User: How can a binder grip a surface where exposed hydrophobic side chains are mixed with charged and polar groups, which need partners once they lose their water? The target is formyltetrahydrofolate deformylase from Gammaproteobacteria, possibly just one domain, and the binder is a nanobody.

Target: MKLKLTPTQNLCVGFLESGYELIQLDEQFFFVKGDRRQKVLPKTLEALVNRGALLHQKDGSYCLTDEFMEHRRRMRSPDSAQAIRH

Starting nanobody: EVQLVESGGGVVQPGRSLRLSCAASGFTVRWSLMHWVRQAPGKGLEWIGNILLFGRTEYNPSLKSLVTISRDDSTNTLYLQMNSLRAEDTAIYYCARAVRVINSSGEVETEDYWGKGTLVTVSS

Structure prediction before any mutation:
């Protein structure tokens, strides 16, 4: 599977990796963490689900898939000792 | 006000099919995570399946071949199609909405909304 994401998709993944939670207010969706809020379009969420990067959970939350996170760690830090060597 | 009203239950013979409806008001079904859940007499709740924000569905593996969840955005209605009904499918069937919101304390939590249920009795 090719995991090249658009800039907007990469930004959304970054919010989730940084501990933001996705909430819904009527038909609008926001990444939230403390006082910070960032609107996200449903199309971007749908695209991430379709690519196998995002899973919509039964409690209404979204999380990154284990498979995507493994791929992202490898792609993000192919030569980084901190990501691979611990 | 969020309301969910199930309908379409009744007495049916084994082997027949039945379609249940869940009429929603106060929110848009298209943009919501919606579930079907049932409770047989004297038993706990059993998750049947869901329809996700973008129309994808997931099902309880034990029921996957027998049920189909769909929705009609123009009528804001969720459906459960059940086929090859068996006596063990006798239950009260509920639709439910799960949504992630910020509560009064500023924390994110899931709010659950449930319908009143519709009774399906499978009997010869």
């Amino acid at each position: 599977m090719k995991l090249k994401l658009t800039p907007t998709q990469n930004l959304c993944v970054g919010f989730l990796e940084s501990g933001y939670e996705l909430i819904q207010l009527d038909e609008q969706f926001f990444f939230v963490k403390g006082d910070r809020r960032q609107k996200v379009l449903p199309k971007t969420l749908e695209a991430l689900v379709n690519r196998g990067a995002l899973l919509h959970q039964k409690d209404g939350s979204y999380c990154l898939t284990d498979e995507f996170m493994e791929h992202r760690r490898r792609m993000r830090s192919p030569d980084s000792a901190q990501a691979i060597r611990h | 006000e969020v309301q969910l009203v199930e309908s379409g239950g009744g007495v049916v013979q084994p082997g027949r099919s039945l379609r249940l409806s869940c009429a929603a008001s106060g929110f848009t079904v298209r943009w919501s995570l919606m579930h079907w859940v049932r409770q047989a007499p004297g038993k706990g709740l059993e998750w049947i399946g869901n329809i996700l924000l973008f129309g994808r569905t997931e099902y309880n593996p034990s029921l996957k071949s027998l049920v189909t969840i769909s929705r009609d955005d123009s009528t804001n209605t969720l459906y459960l199609q059940m086929n090859s009904l068996r006596a063990e499918d006798t239950a009260i069937y509920y639709c439910a909405r799960a949504v992630r919101v910020i509560n009064s304390s500023g924390e994110v939590e899931t709010e659950d909304y449930w319908g009143k249920g519709t009774l399906v009795t499978v009997s010869s």

Expert: It has to match shape and chemistry together. Every structure here, and every gain or loss of binding, is computed rather than measured. Each step compares a mutation with the baseline, the best design so far. Numbering runs sequentially along each chain, not by an antibody scheme, and residues are the nanobody's unless assigned to the target.

User: Is L53Y, in CDR2, worth pursuing for binding?

Expert: No, it is predicted to bind worse. Leu53 rests against target Phe29, while the tyrosine variant has no reliably modelled position on the target. A rigid, hydroxyl-bearing ring may fit this space poorly.

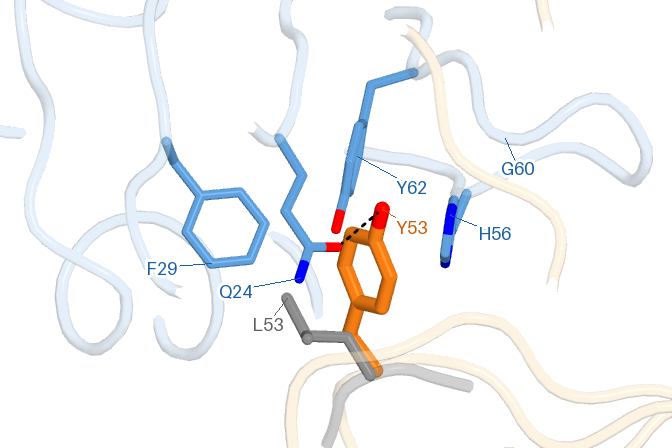
L53Y, with the old side chain gray, the new one orange, and target residues including Phe29, His56 and Tyr62 blue. Throughout, dashed lines are the polar contacts of just the one model drawn; the description keeps to bonds found in a majority of the models.

User: Which direction does affinity move with V108M, in CDR3?

Expert: Downward, in the prediction. Val108 lies against target Glu21 and Ile23. Methionine may be too long for that spot, though no dependable structure emerges to confirm it.

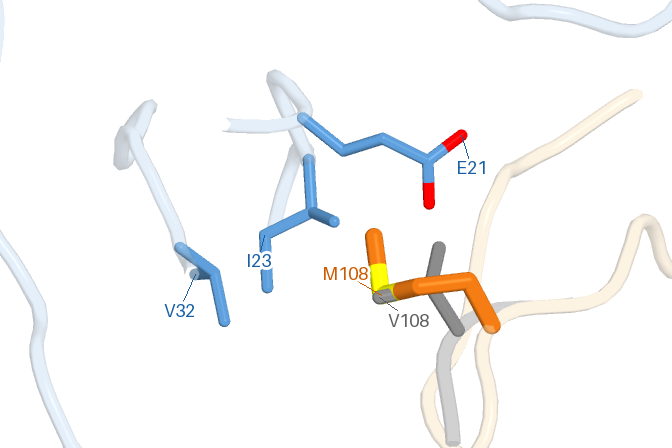
V108M beside target Glu21, Ile23 and Val32.

User: True or false: T110R, in CDR3, binds less tightly than the baseline.

Expert: True, as modelled. Thr110 touches target Asp59 and hydrogen-bonds to its backbone. Arginine might seem a natural partner for aspartate, but the variant cannot be placed with confidence. The short hydroxyl's reach to the backbone may matter more than charge.

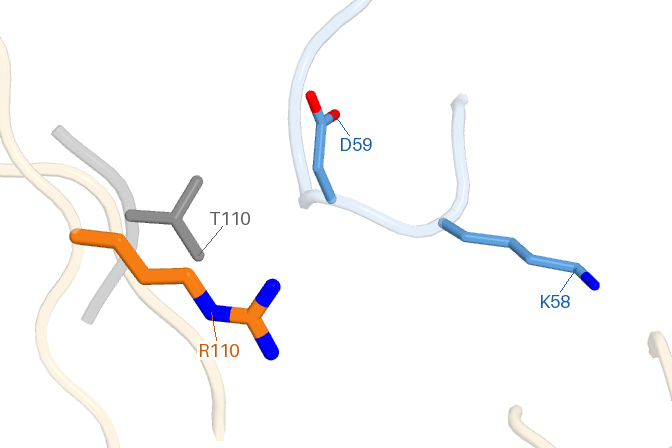
T110R beside target Lys58 and Asp59.

User: Choose one label for S32I, in CDR1: beneficial, detrimental, or neutral.

Expert: Detrimental, by prediction. Ser32 only grazes target Gln24. The variant's placement is uncertain, but a branched hydrocarbon plausibly makes a poor neighbour for that amide.

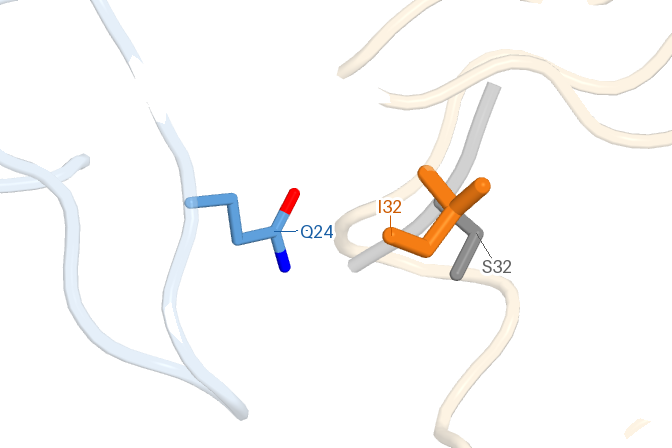
S32I beside target Gln24.

User: Is I102L, in CDR3, worth pursuing?

Expert: Yes, it is predicted to bind better and becomes the baseline. Both isomers lean on target Ile23, so the contacts do not explain the gain. Moving the branch farther from the backbone may ease the fit.

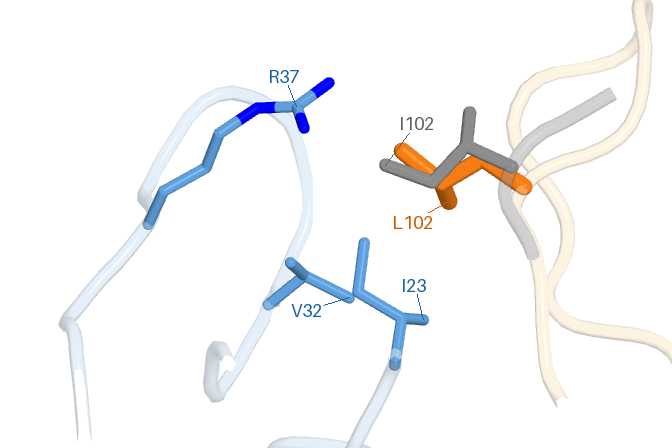
I102L beside target Ile23, Val32 and Arg37.

User: Which way does affinity move with A98H, in CDR3?

Expert: Downward, as computed. Ala98 brushes target Lys58 and Asp59. Histidine yields no trustworthy complex, perhaps because its ring needs more room than this target loop leaves.

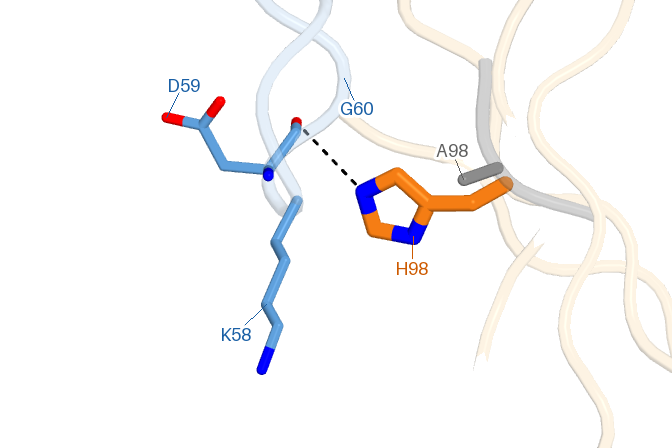
A98H beside target Lys58, Asp59 and Gly60.

User: True or false: V108I binds less tightly than the baseline.

Expert: True, predicted binding weakens. Valine's packing against target Glu21 and Ile23 gives way to an uncertain arrangement. Taken with methionine, this suggests that even one extra carbon is unwelcome.

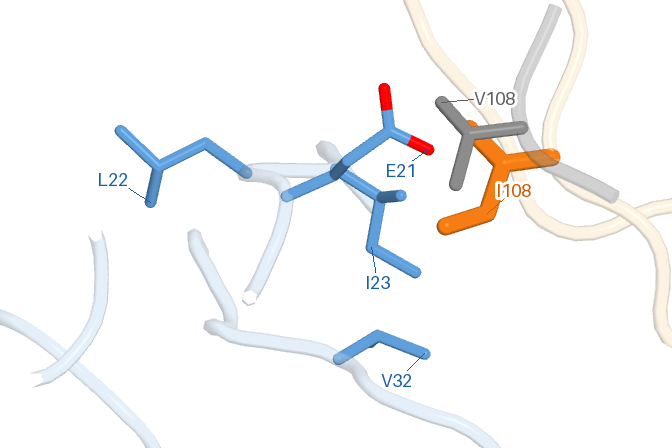
V108I beside target Glu21, Leu22, Ile23 and Val32.

User: Is F54A, in CDR2, beneficial, detrimental, or neutral?

Expert: Beneficial in the prediction, and it is carried forward. Phe54 covers Pro42, Leu45 and Glu46 on the target helix, whereas Ala54 meets target Val49 and the interface rearranges. Arg30 gains a salt bridge to target Glu46, and Thr28 a backbone hydrogen bond to target Glu27. Trp31 trades its contacts with target Gln24 and Glu27 for target Phe29, while His35 loses its bond to the backbone of target Lys58. Removing the bulky ring probably lets the nanobody settle differently against the helix.

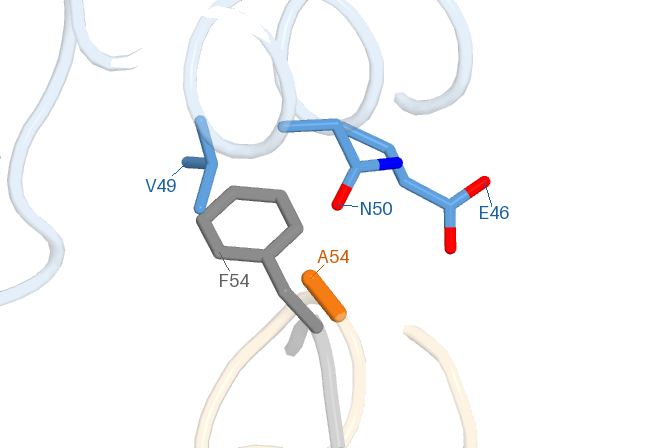
F54A near target Glu46, Val49 and Asn50, with the old binder laid onto the new pose.

User: Is S32N worth pursuing for binding?

Expert: Yes, modelled binding improves, and it joins the baseline. Ser32 has no lasting contact in this arrangement, but Asn32 hydrogen-bonds to target Gln24, its amide apparently supplying both reach and polarity. Elsewhere, Arg56 gains a bond to the backbone of target His56, and Leu102 slips off target Ile23 and Val32.

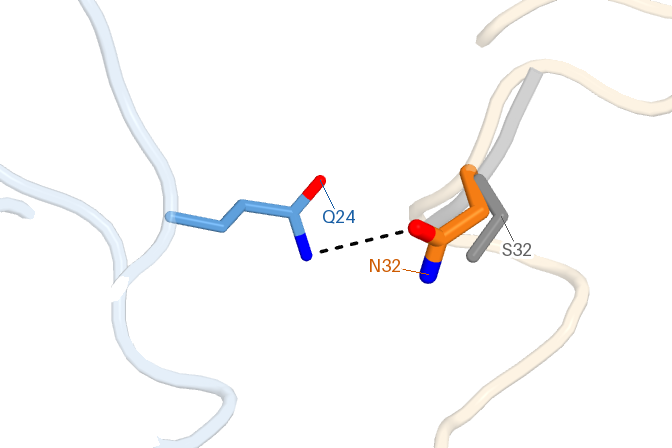
S32N beside target Gln24.

User: Where does affinity go with R100F, in CDR3?

Expert: Sharply downward, by prediction. Arg100 forms salt bridges with target Glu21 and Asp59, pairs backbone to backbone with target Gln24, and lies across target Gly60 and Ser61. The variant finds no convincing placement, probably because phenylalanine cannot satisfy either carboxylate.

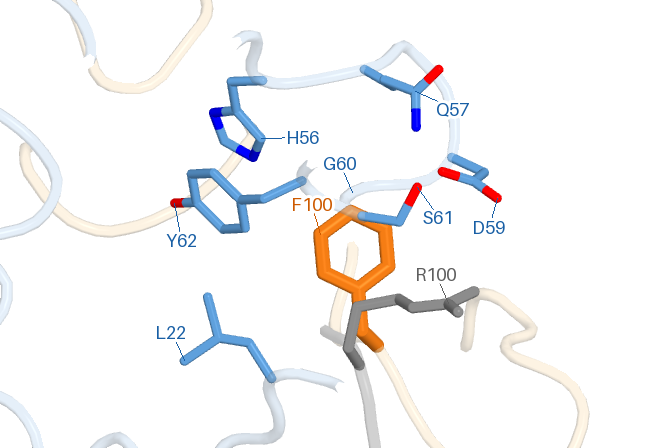
R100F laid onto the earlier design's pose, near target Asp59, Gly60 and Ser61.

User: True or false: W31M, in CDR1, binds less tightly than the baseline.

Expert: True, and the predicted loss is large. Trp31 spans target Phe29, Pro42, Lys43 and Glu46, of which methionine keeps only the proline. A thin, flexible chain seems unable to replace the broad indole, despite added packing by Leu33 and Leu102.

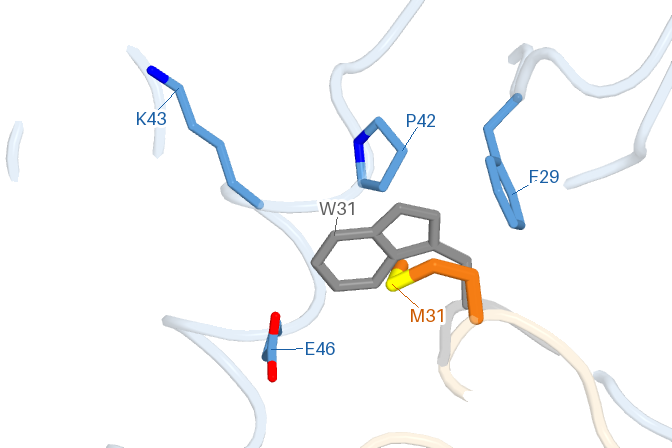
W31M beside target Phe29, Pro42, Lys43 and Glu46.

User: Choose a label for A54V: beneficial, detrimental, or neutral.

Expert: Detrimental, as computed. Valine keeps the contact with target Val49 and adds target Glu46, but Arg56 loses its bond to the backbone of target His56. As with phenylalanine, extra bulk here may prevent the best seating, even though it touches more of the helix.

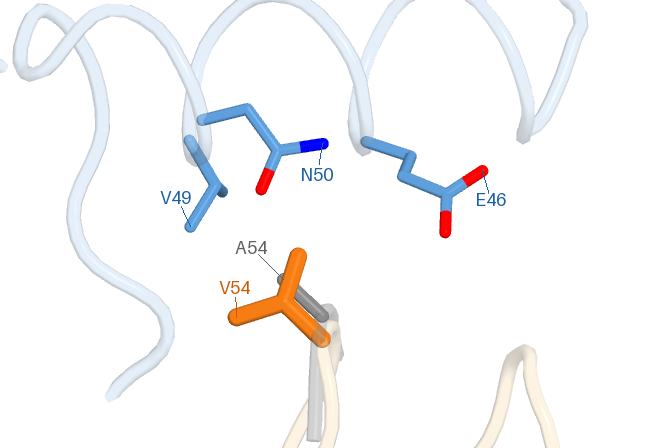
A54V beside target Glu46, Val49 and Asn50.

User: Is V108A worth pursuing?

Expert: Not for binding, which is predicted to stay about the same, so valine remains. Alanine still touches target Glu21 but releases target Ile23, which Leu102 picks up. That compensation may explain why shrinking this side chain is tolerated when enlarging it is not.

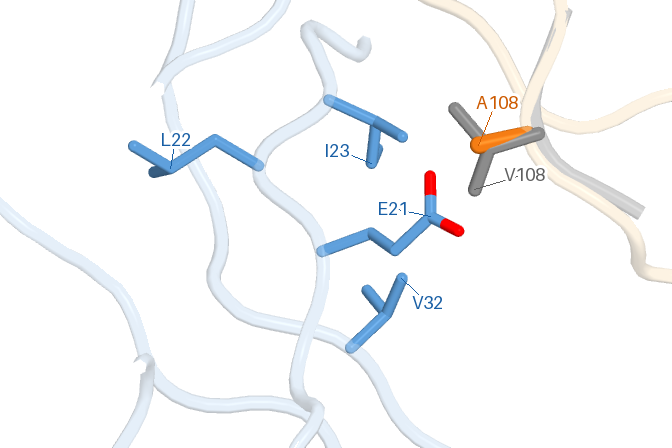
V108A beside target Glu21, Leu22, Ile23 and Val32.

User: Which direction does affinity move with L53T?

Expert: Downward, in the model. Leu53 now nestles among target Leu45, Glu46, His56 and Tyr62. Threonine keeps the last two and the backbone hydrogen bond to target His56, but exchanges the first two for target Val49. Since tyrosine also fares worse, in the earlier arrangement, a medium aliphatic side chain seems the best match.

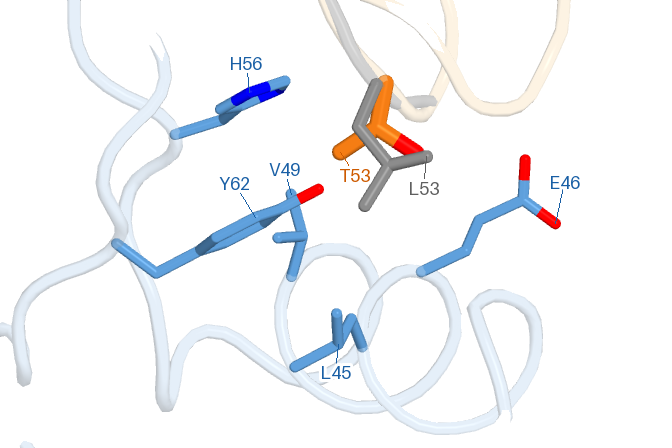
L53T among target Leu45, Glu46, Val49, His56 and Tyr62.

User: True or false: N32T binds less tightly than the baseline.

Expert: True, according to the prediction. Asparagine's hydrogen bond to target Gln24 dwindles to a faint touch, and Arg97 loses a salt bridge to target Glu27. Threonine, like serine, is polar but probably too short to make the bond.

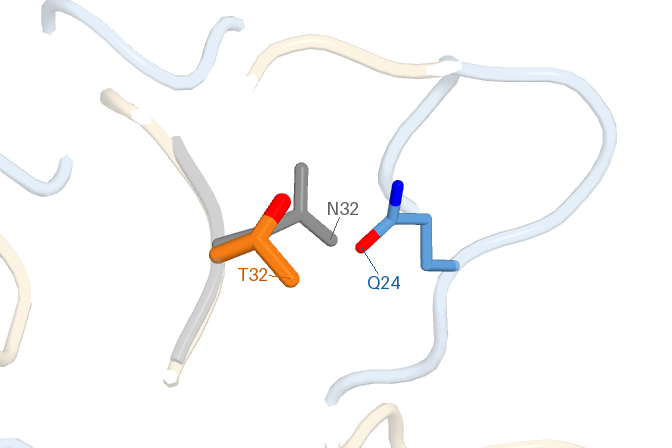
N32T beside target Gln24.

User: Is D112I, in CDR3, beneficial, detrimental, or neutral?

Expert: Neutral, as predicted, so aspartate stays. Neither side chain holds a consistent contact with the target. Arg97 gains a hydrogen bond to target Gln24 and Leu102 meets target Ile23 and Val32, without an evident net benefit.

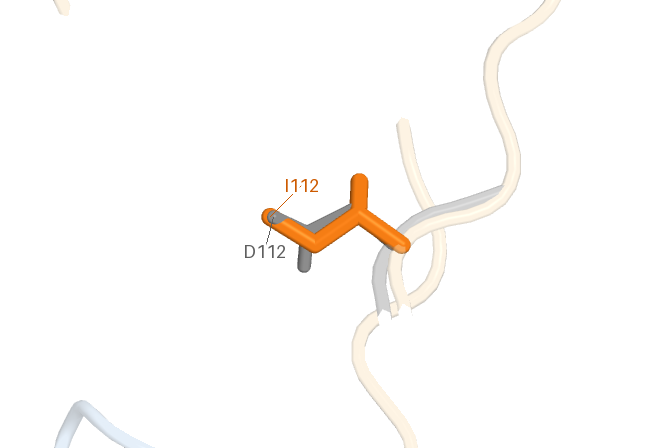
D112I, with no target residue close enough to be drawn.

User: Is T110Y worth pursuing for binding?

Expert: No, it is expected to bind far worse. Thr110 hydrogen-bonds to the backbone of target Asp59, whereas the tyrosine variant has no credible bound structure. Tyrosine keeps a hydroxyl but carries it much farther out, so, like arginine, it is probably too large.

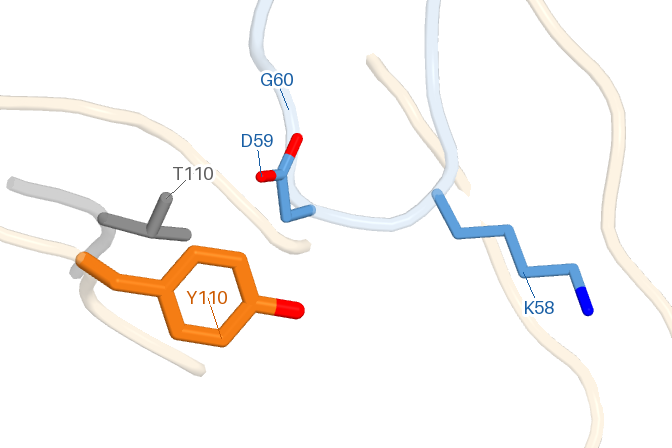
T110Y beside target Lys58, Asp59 and Gly60.

User: Which way does affinity move with R30Y, in CDR1?

Expert: Downward, as modelled. Tyrosine touches and hydrogen-bonds to target Glu46, but that neutral contact seems a weaker substitute for arginine's salt bridge. Leu53 also loses its packing against target His56, and Ala54 against target Val49.

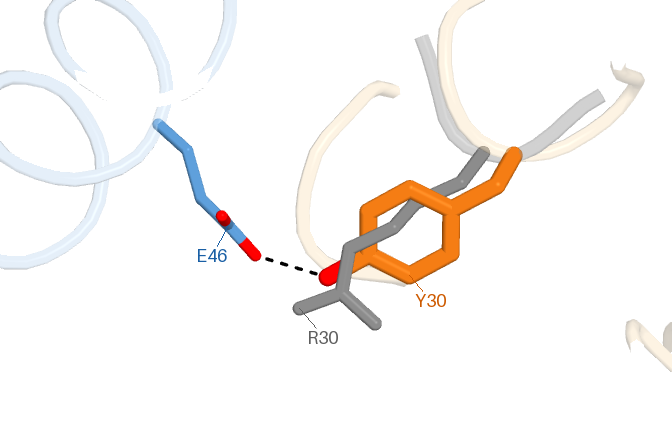
R30Y beside target Glu46.

User: True or false: L33A, in CDR1, binds less tightly than the baseline.

Expert: False; it is predicted to bind more tightly and is kept. Leu33 presses on target Lys58, while alanine only skims that region. His35 now lies against the lysine and regains the hydrogen bond to its backbone, and Arg56 moves its bond from the backbone of target His56 to that of target Val49. The smaller residue may help by making room for its neighbour.

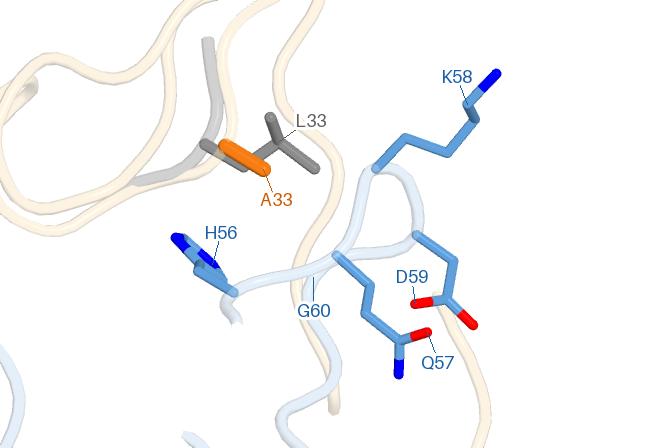
L33A beside target His56, Gln57, Lys58, Asp59 and Gly60.

User: Which design ranks highest overall?

Expert: The one carrying S32N+L33A+F54A+I102L, which is predicted to bind far better than the start and has a confidently modelled interface.

Final nanobody: EVQLVESGGGVVQPGRSLRLSCAASGFTVRWNAMHWVRQAPGKGLEWIGNILLAGRTEYNPSLKSLVTISRDDSTNTLYLQMNSLRAEDTAIYYCARAVRVLNSSGEVETEDYWGKGTLVTVSS

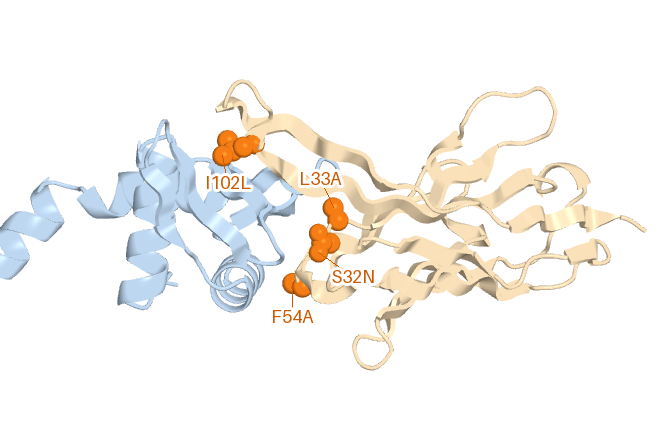
The whole final complex, with the target pale blue, the binder pale orange, and side chains that differ from the start as orange spheres.

User: What does this target want from a binder?

Expert: The predictions favor hydrophobic packing flanked by matched charges. A broad aromatic, Trp31, covers target Phe29 and the nearby helix, while Leu53 sits between that helix and target His56 and Tyr62. Arg100 pairs with target Glu21 and Asp59, and Arg30 with target Glu46. Hydrogen bonds appear to need the proper reach: asparagine at 32 for target Gln24, and compact threonine at 110 for the backbone of target Asp59. Beside target Ile23, leucine is preferred to isoleucine at 102.

They also favor leaving room, with alanine at 33, 54 and 98, and nothing larger than valine at 108. The changes to avoid above all are those with the largest predicted losses: replacing Arg100 with an uncharged ring, reducing Trp31 to a slender chain, and putting a bulky aromatic at 110.